Designing a minibinder for a Sphingomonadaceae carrier domain-containing protein

The target is a carrier domain-containing protein from Sphingomonadaceae.

Target sequence: MSTADQVMTIIAKQLKRDPSSVTLDLDLQEAGFESLDVIETVFEIEDQWDIDINFNANTASMEQFRTVADVVRLVDEAIAAKGAV

Starting binder: DRVERRLRRFLRRLLAEAGEGEGEEGGEEGELVERYLAEFGEKFALFDYYAELAKRNPKLAPLAAQIMAAIFNDMRDIRNEFKEELRALRAQ

Backbone model:
Amino acid sequence: MSTADQVMTIIAKQLKRDPSSVTLDLDLQEAGFESLDVIETVFEIEDQWDIDINFNANTASMEQFRTVADVVRLVDEAIAAKGAV
Amino acid sequence: DRVERRLRRFLRRLLAEAGEGEGEEGGEEGELVERYLAEFGEKFALFDYYAELAKRNPKLAPLAAQIMAAIFNDMRDIRNEFKEELRALRAQ
């Protein structure tokens, strides 16, 4: 499975929706994501890939978590950063 | 209330994931859950407060994001401590 497919699966589980209903352009706030959903999702991602998601202090964390695609980008960046170390 | 119930469910899920067969609900593991529920709850309340602040005050969003990142790191440390204490408790 691709990173995007795995992230969409995690988000679908958090939203209690069928994975097929989760698209990259899905707006997480409009889908009902709350602050606790963000925290639980990030922990699940960190466990899945054994990474630390760094909420960059110089960017708005909530903008980085607006859509499913945003989450995929954060995961890809964190995986790349782990590999570069 | 609702947030407390979600946080309790989250911690109990960690019990189940750490233990292969026994997510024991009482005794020492239950006391561990209650202690970490309080600690997690304090951090989550701050995280949620700043998330709402950012929504209502866009000019403050960059500052709120910095604070939320620090709070999230604290929450990760708390979760890791919970898992370590649980592992130690089950190993005795």
């Amino acid at each position: 499975m691709s990173t995007a497919d795995q992230v969409m699966t995690i988000i679908a589980k958090q939203l209690k929706r069928d994975p097929s209903s989760v698209t990259l352009d899905l707006d997480l706030q409009e889908a009902g994501f709350e602050s606790l959903d963000v925290i639980e999702t990030v922990f699940e991602i960190e466990d899945q890939w054994d990474i630390d998601i760094n909420f960059n202090a110089n960017t708005a964390s909530m903008e980085q978590f607006r859509t499913v695609a945003d989450v995929v980008r954060l995961v890809d960046e964190a995986i790349a950063a782990k590999g570069a170390v | 209330d609702r947030v407390e119930r979600r946080l309790r469910r989250f911690l109990r899920r960690l019990l189940a994931e750490a233990g292969e067969g026994e997510g024991e609900e009482g005794g020492e593991e239950g006391e561990l859950v209650e202690r970490y529920l309080a600690e997690f709850g304090e951090k989550f309340a701050l995280f949620d407060y700043y998330a709402e602040l950012a929504k209502r005050n866009p000019k403050l969003a960059p500052l709120a994001a910095q604070i939320m990142a620090a709070i999230f790191n604290d929450m990760r440390d708390i979760r890791n401590e919970f898992k370590e204490e649980l592992r130690a408790l089950r190993a005795q």

Every structure and every effect on binding described here is a computer prediction rather than a measurement.

What do R6S and A51E, in the binder's first and second helices, do together? Prediction: the modelled interaction gets stronger, and both are kept. Arg6 forms salt bridges with the target's Glu34, Asp37 and Glu40, whereas Ser6 just hydrogen-bonds to Glu40. Glu51 turns a glancing contact with target Ser35 into a hydrogen bond. Elsewhere, binder Arg13 pairs with target Glu44, and binder Phe47 moves onto target Phe55 and Met62. Neither mutation can be credited alone.

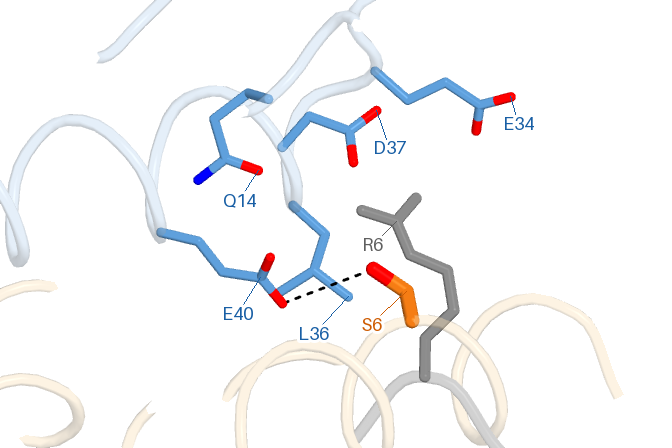
R6S near target Glu34, Asp37 and Glu40, with the old side chain gray, the new one orange and target residues blue. These views use one predicted model apiece and draw its polar contacts as dashes; the text follows the consensus of the predictions, so the two can differ.

Building on that design, what happens with F47Q and M68D? Prediction: the pair ranks far lower and is dropped. In the second helix, Phe47 rests against the target's Ile39, Phe55 and Met62; in the third, Met68 meets target Phe55 and Ala60. Neither replacement keeps a steady contact. Polar groups probably suit this greasy patch poorly, though the step cannot apportion the loss.

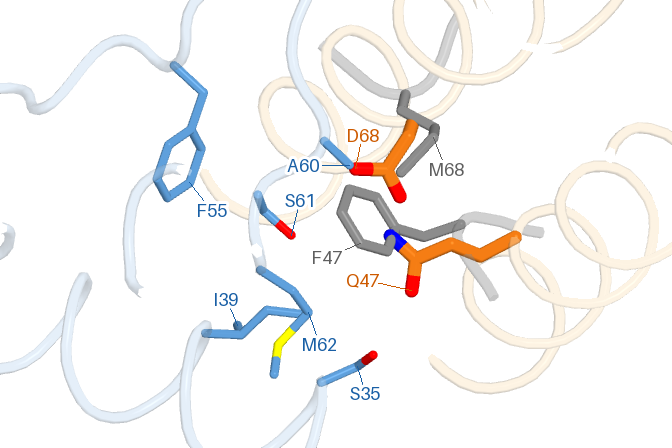
F47Q and M68D beside target Ile39, Phe55, Ala60 and Met62.

How does the binder respond to R2E and R79V? Prediction: the modelled interaction weakens, so both arginines stay. Arg2, in the first helix, has a salt bridge to target Glu34, which Glu2 cannot make. In the third helix, Val79 still touches target Phe43 but gives up Arg79's salt bridge to target Asp47. Losing positive charge against an acidic surface is a plausible cause, at either position or both.

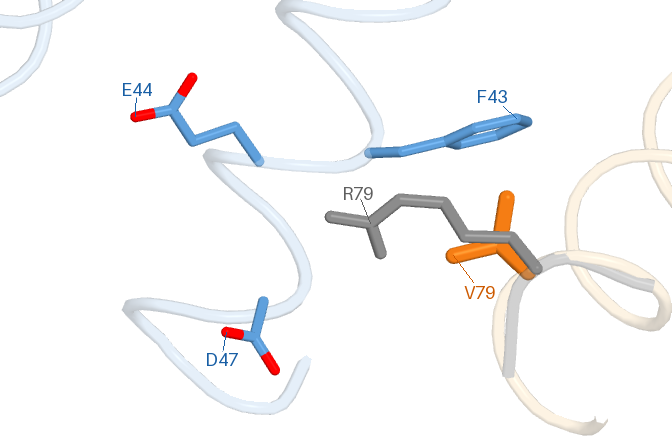
R79V with target Phe43, Glu44 and Asp47.

What about A69N, in the third helix? Prediction: the ranking is about the same, and Ala69 stays. Alanine sits against the target's Phe55 and Ala57, while asparagine keeps only Phe55. This spot beside a target loop seems to accept a somewhat larger, polar side chain without rewarding it.

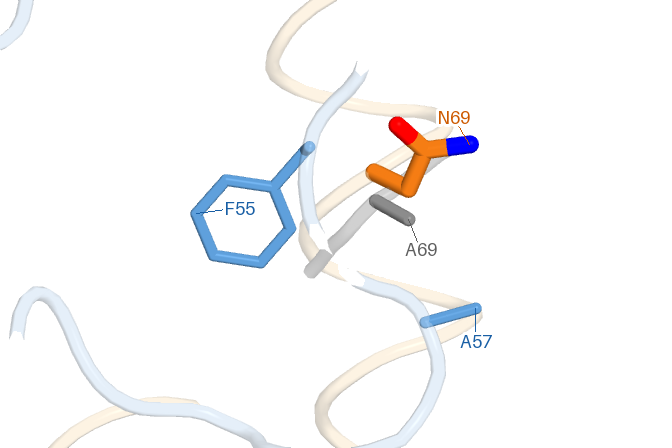
A69N next to target Phe55 and Ala57.

Does M75V, further along that helix, change anything? Prediction: the modelled interaction becomes much weaker, and the mutation is discarded. Met75 spans the target's Ile39 and Phe43, but Val75 reaches only Phe43, and binder Phe40 loses its own contact with that ring. Both side chains are hydrophobic, so methionine's length and flexibility probably matter. Valine is also less comfortable in a helix.

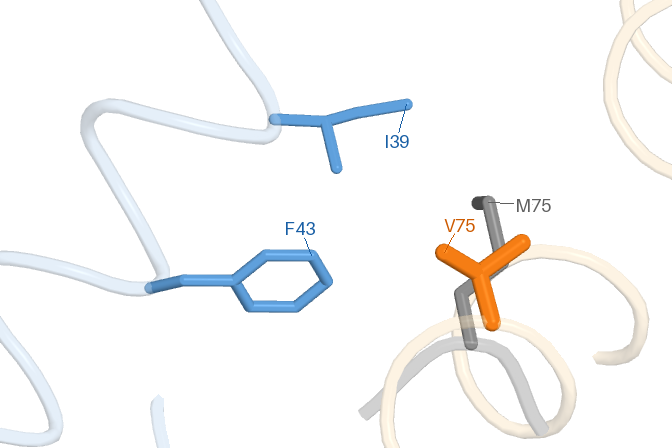
M75V with target Ile39 and Phe43.

What is the effect of R76Y, one residue along? Prediction: the design ranks lower, so Arg76 remains. The arginine forms salt bridges with the target's Glu46 and Asp52 and hydrogen-bonds to the backbone of target Ile53. Tyrosine still lies against target Phe43 and Glu46 and adds a hydrogen bond to Asp47. One neutral hydroxyl apparently cannot replace a charged group with several partners.

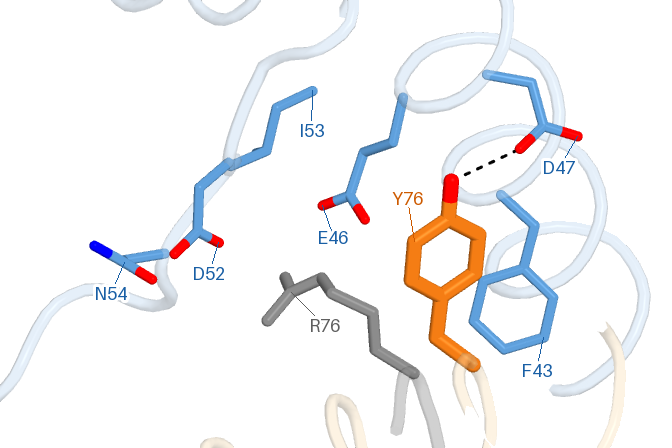
R76Y among target Phe43, Glu46, Asp47, Asp52 and Ile53.

How does E51N fare in the second helix? Prediction: there is no clear change, and Glu51 is retained. Its hydrogen bond to target Ser35 disappears, with Asn51 only brushing the target's Ser35, Ser61 and Met62. That suggests the bond contributes little, and cautions against using it to explain the first step.

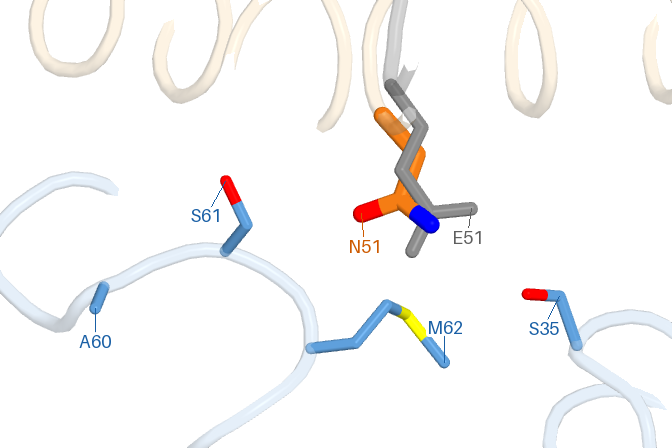
E51N near target Ser35, Ser61 and Met62.

What does E17V do in the first helix? Prediction: the modelled interaction is essentially unchanged, and the mutation is not adopted. Glu17 lies near the target's Glu44 and Asp47, all negatively charged, while Val17 has no steady contact. Any repulsion may be mild, or its relief may be offset by valine's poorer fit in a helix.

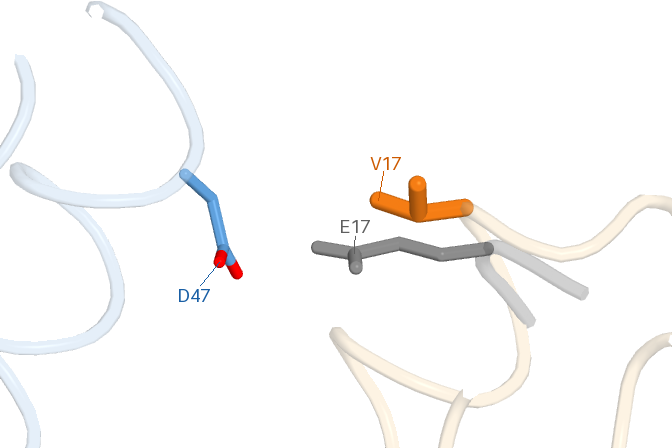
E17V with target Asp47.

What follows from D1S, at the binder's N-terminus? Prediction: the design ranks higher and becomes the best design so far. Neither Asp1 nor Ser1 steadily touches the target, so direct contacts do not explain this. Elsewhere, binder Arg79 gains a salt bridge to target Glu40, while binder Ser6 loses its hydrogen bond to that residue. Shedding a negative charge near an acidic target might help, although E17V brings no such benefit.

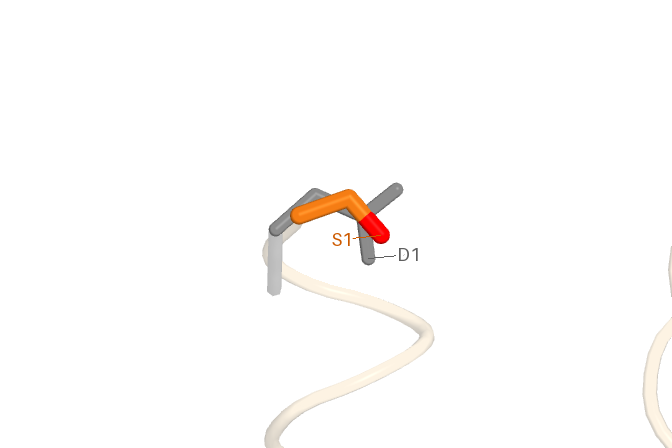
D1S, with no target residue close enough to be drawn.

With Ser1 in place, what does F10Q do in the first helix? Prediction: the modelled interaction strengthens, and Gln10 is carried forward. Phe10 presses against the target's Gln14, Asp37 and Glu40, a polar setting for an oily ring. Gln10 both leans on Glu40 and hydrogen-bonds to it, and binder Arg13 gains a salt bridge to target Asp37. An amide that can donate a hydrogen bond probably suits these carboxylates better.

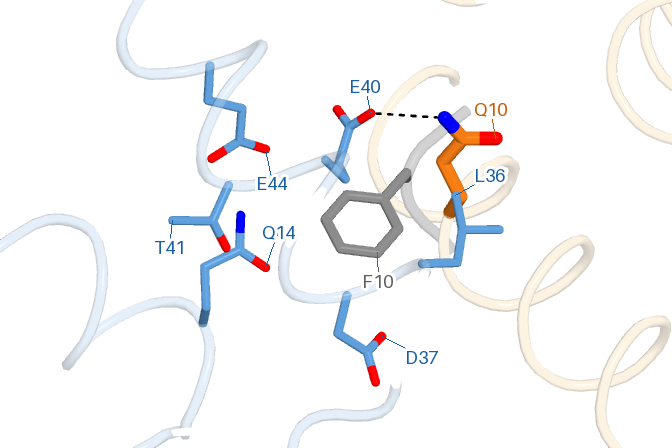
F10Q facing target Gln14, Asp37 and Glu40.

How does this design take L14F, a helical turn away? Prediction: it ranks far lower, and Leu14 stays. The leucine only grazes target Glu40, and phenylalanine makes no steady target contact. However, binder Gln10 loses its hydrogen bond to target Glu40, and binder Arg13 its salt bridge to target Asp37. The bulkier ring may disturb how the first helix sits.

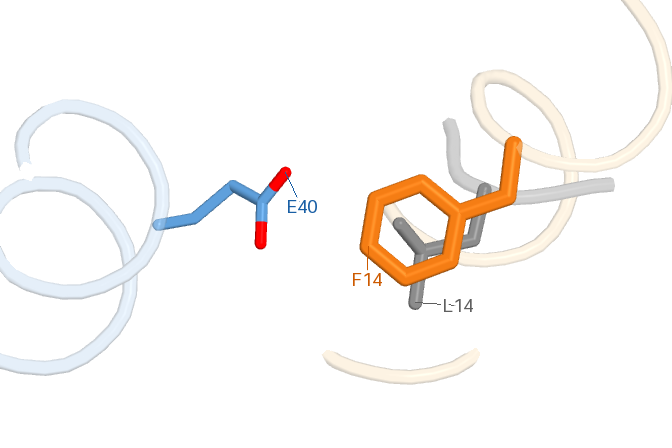
L14F near target Glu40.

What happens when Q10L and A69N are combined? Prediction: the modelled interaction is much weaker, and neither is kept. Leu10 touches target Glu40 without Gln10's hydrogen bond, and binder Arg13 lets go of target Asp37. Asn69 trades contact with target Ala57 for a hydrogen bond to the backbone of target Phe55. Since A69N makes little difference in an earlier design, Q10L is the likelier cause.

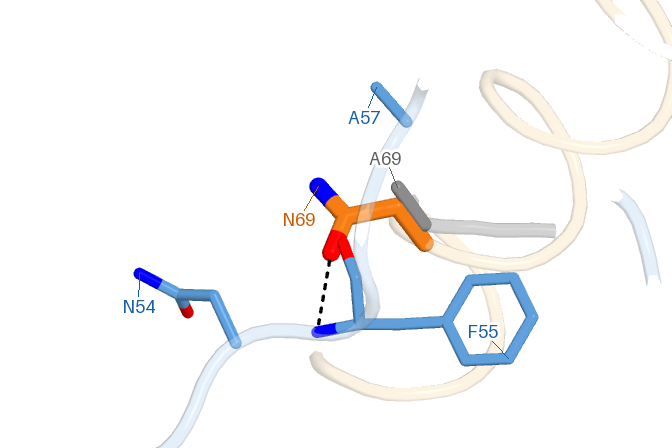
A69N beside target Asn54, Phe55 and Ala57.

What about V3P in the first helix with F72V in the third? Prediction: this pair ranks lower and is set aside. Neither Val3 nor Pro3 has a steady target contact. Phe72 nestles among the target's Ile39, Phe43, Phe55 and Phe65, whereas Val72 reaches only Phe43 and Phe55. An underfilled pocket is a reasonable explanation, though proline could also alter the start of the first helix.

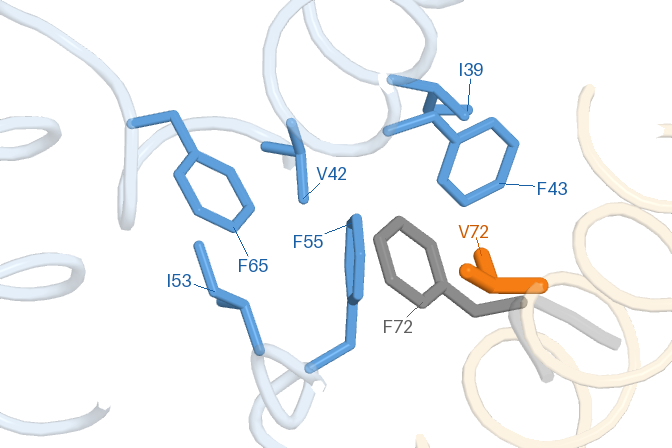
F72V among target Ile39, Phe43, Phe55 and Phe65.

And F72V by itself? Prediction: the modelled interaction weakens sharply, so Phe72 stays. Valine again misses the target's Ile39 and Phe65, and binder Phe47 and Met68 both lose touch with target Phe55. The large ring seems to support the hydrophobic cluster around it. The contacts do not clearly explain why the loss is smaller alongside V3P.

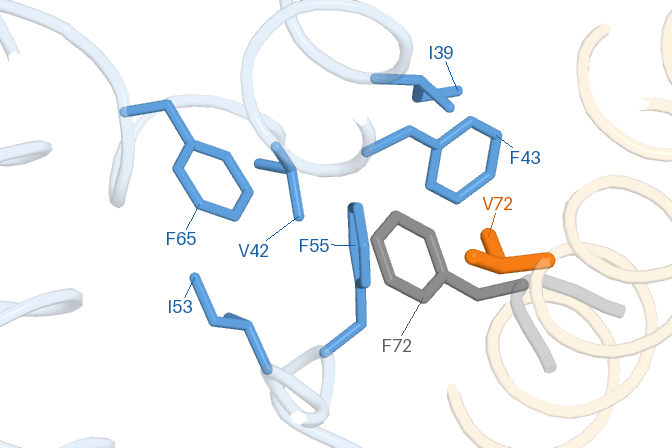
F72V alone, with target Ile39, Phe43, Phe55 and Phe65.

Where does F72I land? Prediction: it ranks lower than the best design so far, though less drastically than valine alone, and is also dropped. Ile72 keeps Phe72's contacts with the target's Ile39, Phe43 and Phe55 but falls short of Phe65. Among the single mutations, the order of phenylalanine, isoleucine, then valine suggests that filling this space matters.

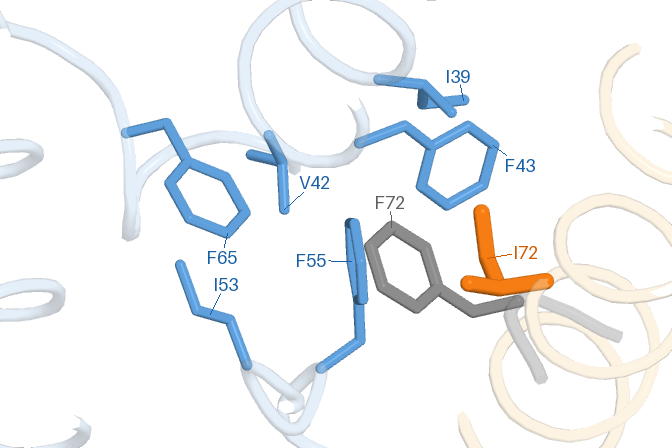
F72I with target Ile39, Phe43, Phe55 and Phe65.

What comes of pairing L14F with A18L in the first helix? Prediction: the modelled interaction gets much weaker, and both are discarded. Position 18 has no steady target contact before or after, and Phe14 lacks even leucine's light touch on target Glu40. Binder Gln10 and Arg13 again lose their polar links to target Glu40 and Asp37. This resembles L14F alone, with no sign that A18L compensates.

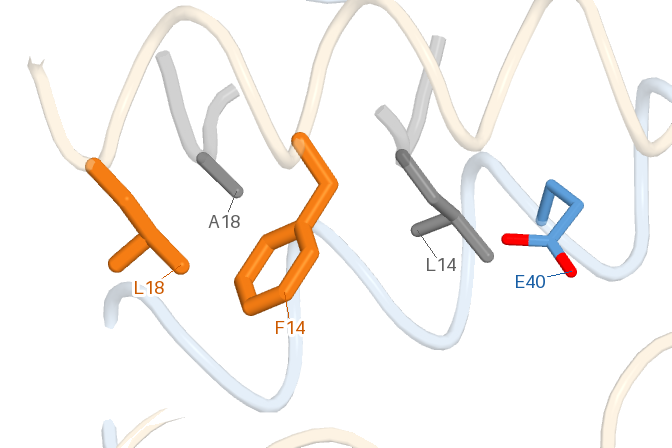
L14F and A18L, with target Glu40.

What does Q10L do on its own? Prediction: the design ranks far lower, and Gln10 stays. Leu10 lies against the target's Leu36 and Glu40 but cannot make glutamine's hydrogen bond, and binder Arg13 loses its salt bridge to target Asp37. Q10L is thus enough for a large loss without A69N. With both leucine and phenylalanine ranking below glutamine, this position appears to prefer a polar partner for target Glu40.

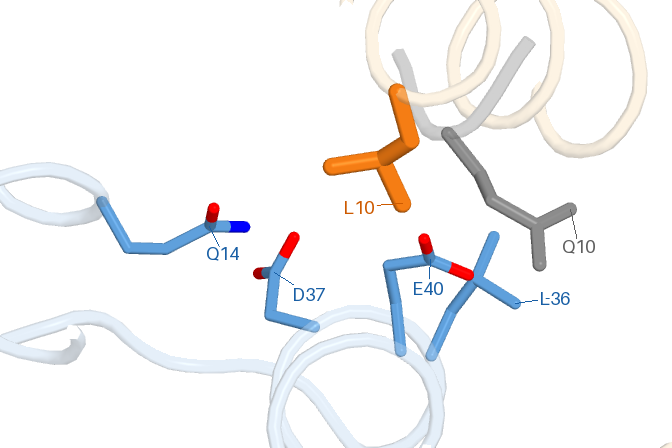
Q10L near target Leu36, Asp37 and Glu40.

How does G27P play out in the loop after the first helix? Prediction: the ranking barely moves, and Gly27 is left in place. Neither residue has a steady contact with the target. Binder Glu51 loses a hydrogen bond to the backbone of target Met62, at no evident cost. Proline restricts the backbone, but stiffening this spot seems to matter little.

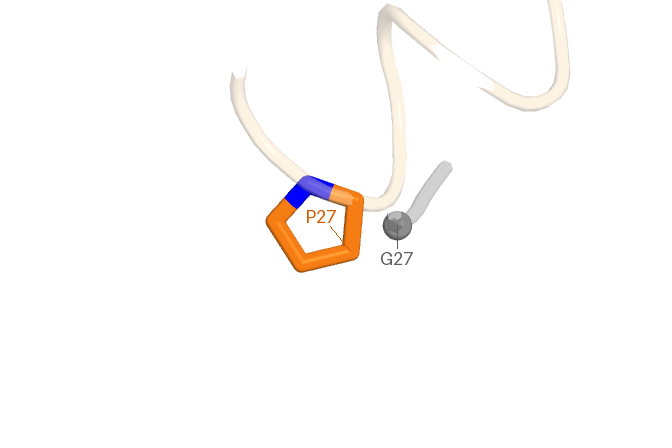
G27P, with no target residue near enough to be drawn.

The best design overall is the one reached with F10Q, carrying D1S, R6S, F10Q and A51E. It ranks far higher than the starting binder, and its interface is predicted with confidence.

Final binder: SRVERSLRRQLRRLLAEAGEGEGEEGGEEGELVERYLAEFGEKFALFDYYEELAKRNPKLAPLAAQIMAAIFNDMRDIRNEFKEELRALRAQ

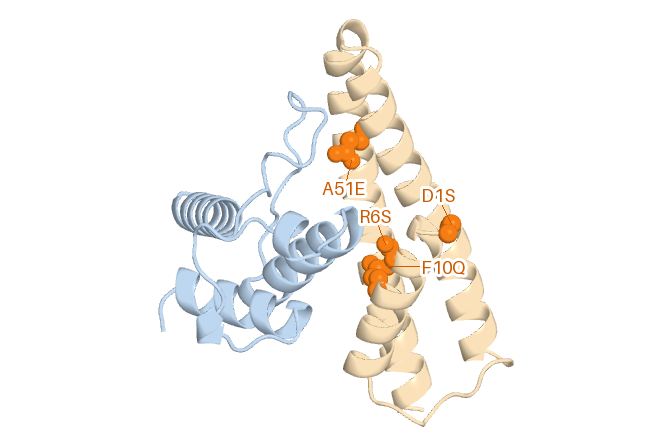
The whole final complex, with the target pale blue, the binder pale orange and side chains that differ from the start as orange spheres.

The predictions favor a binder that covers the target's hydrophobic patch of Ile39, Phe43, Phe55, Met62 and Phe65 with large nonpolar side chains. Binder Phe72 and Met75 have the clearest support, since smaller replacements at either position rank lower. Binder Phe47 and Met68, tested only together, also look best left hydrophobic.

Along the target's acidic rim, the predictions favor hydrogen-bond donors and positive charge: binder Gln10 for target Glu40, and binder Arg76 for target Glu46 and Asp52. Binder Arg2 and Arg79, again tested only as a pair, add salt bridges. Not every arginine is needed, as the gain from R6S with A51E shows, and serine is preferred to aspartate at the N-terminus.

The changes to avoid in the binder are shrinking the hydrophobic center or making it polar, putting an oily side chain at position 10, swapping Arg76 for tyrosine, and enlarging Leu14 to phenylalanine. The single mutations tried at binder positions 17, 27, 51 and 69 make little predicted difference.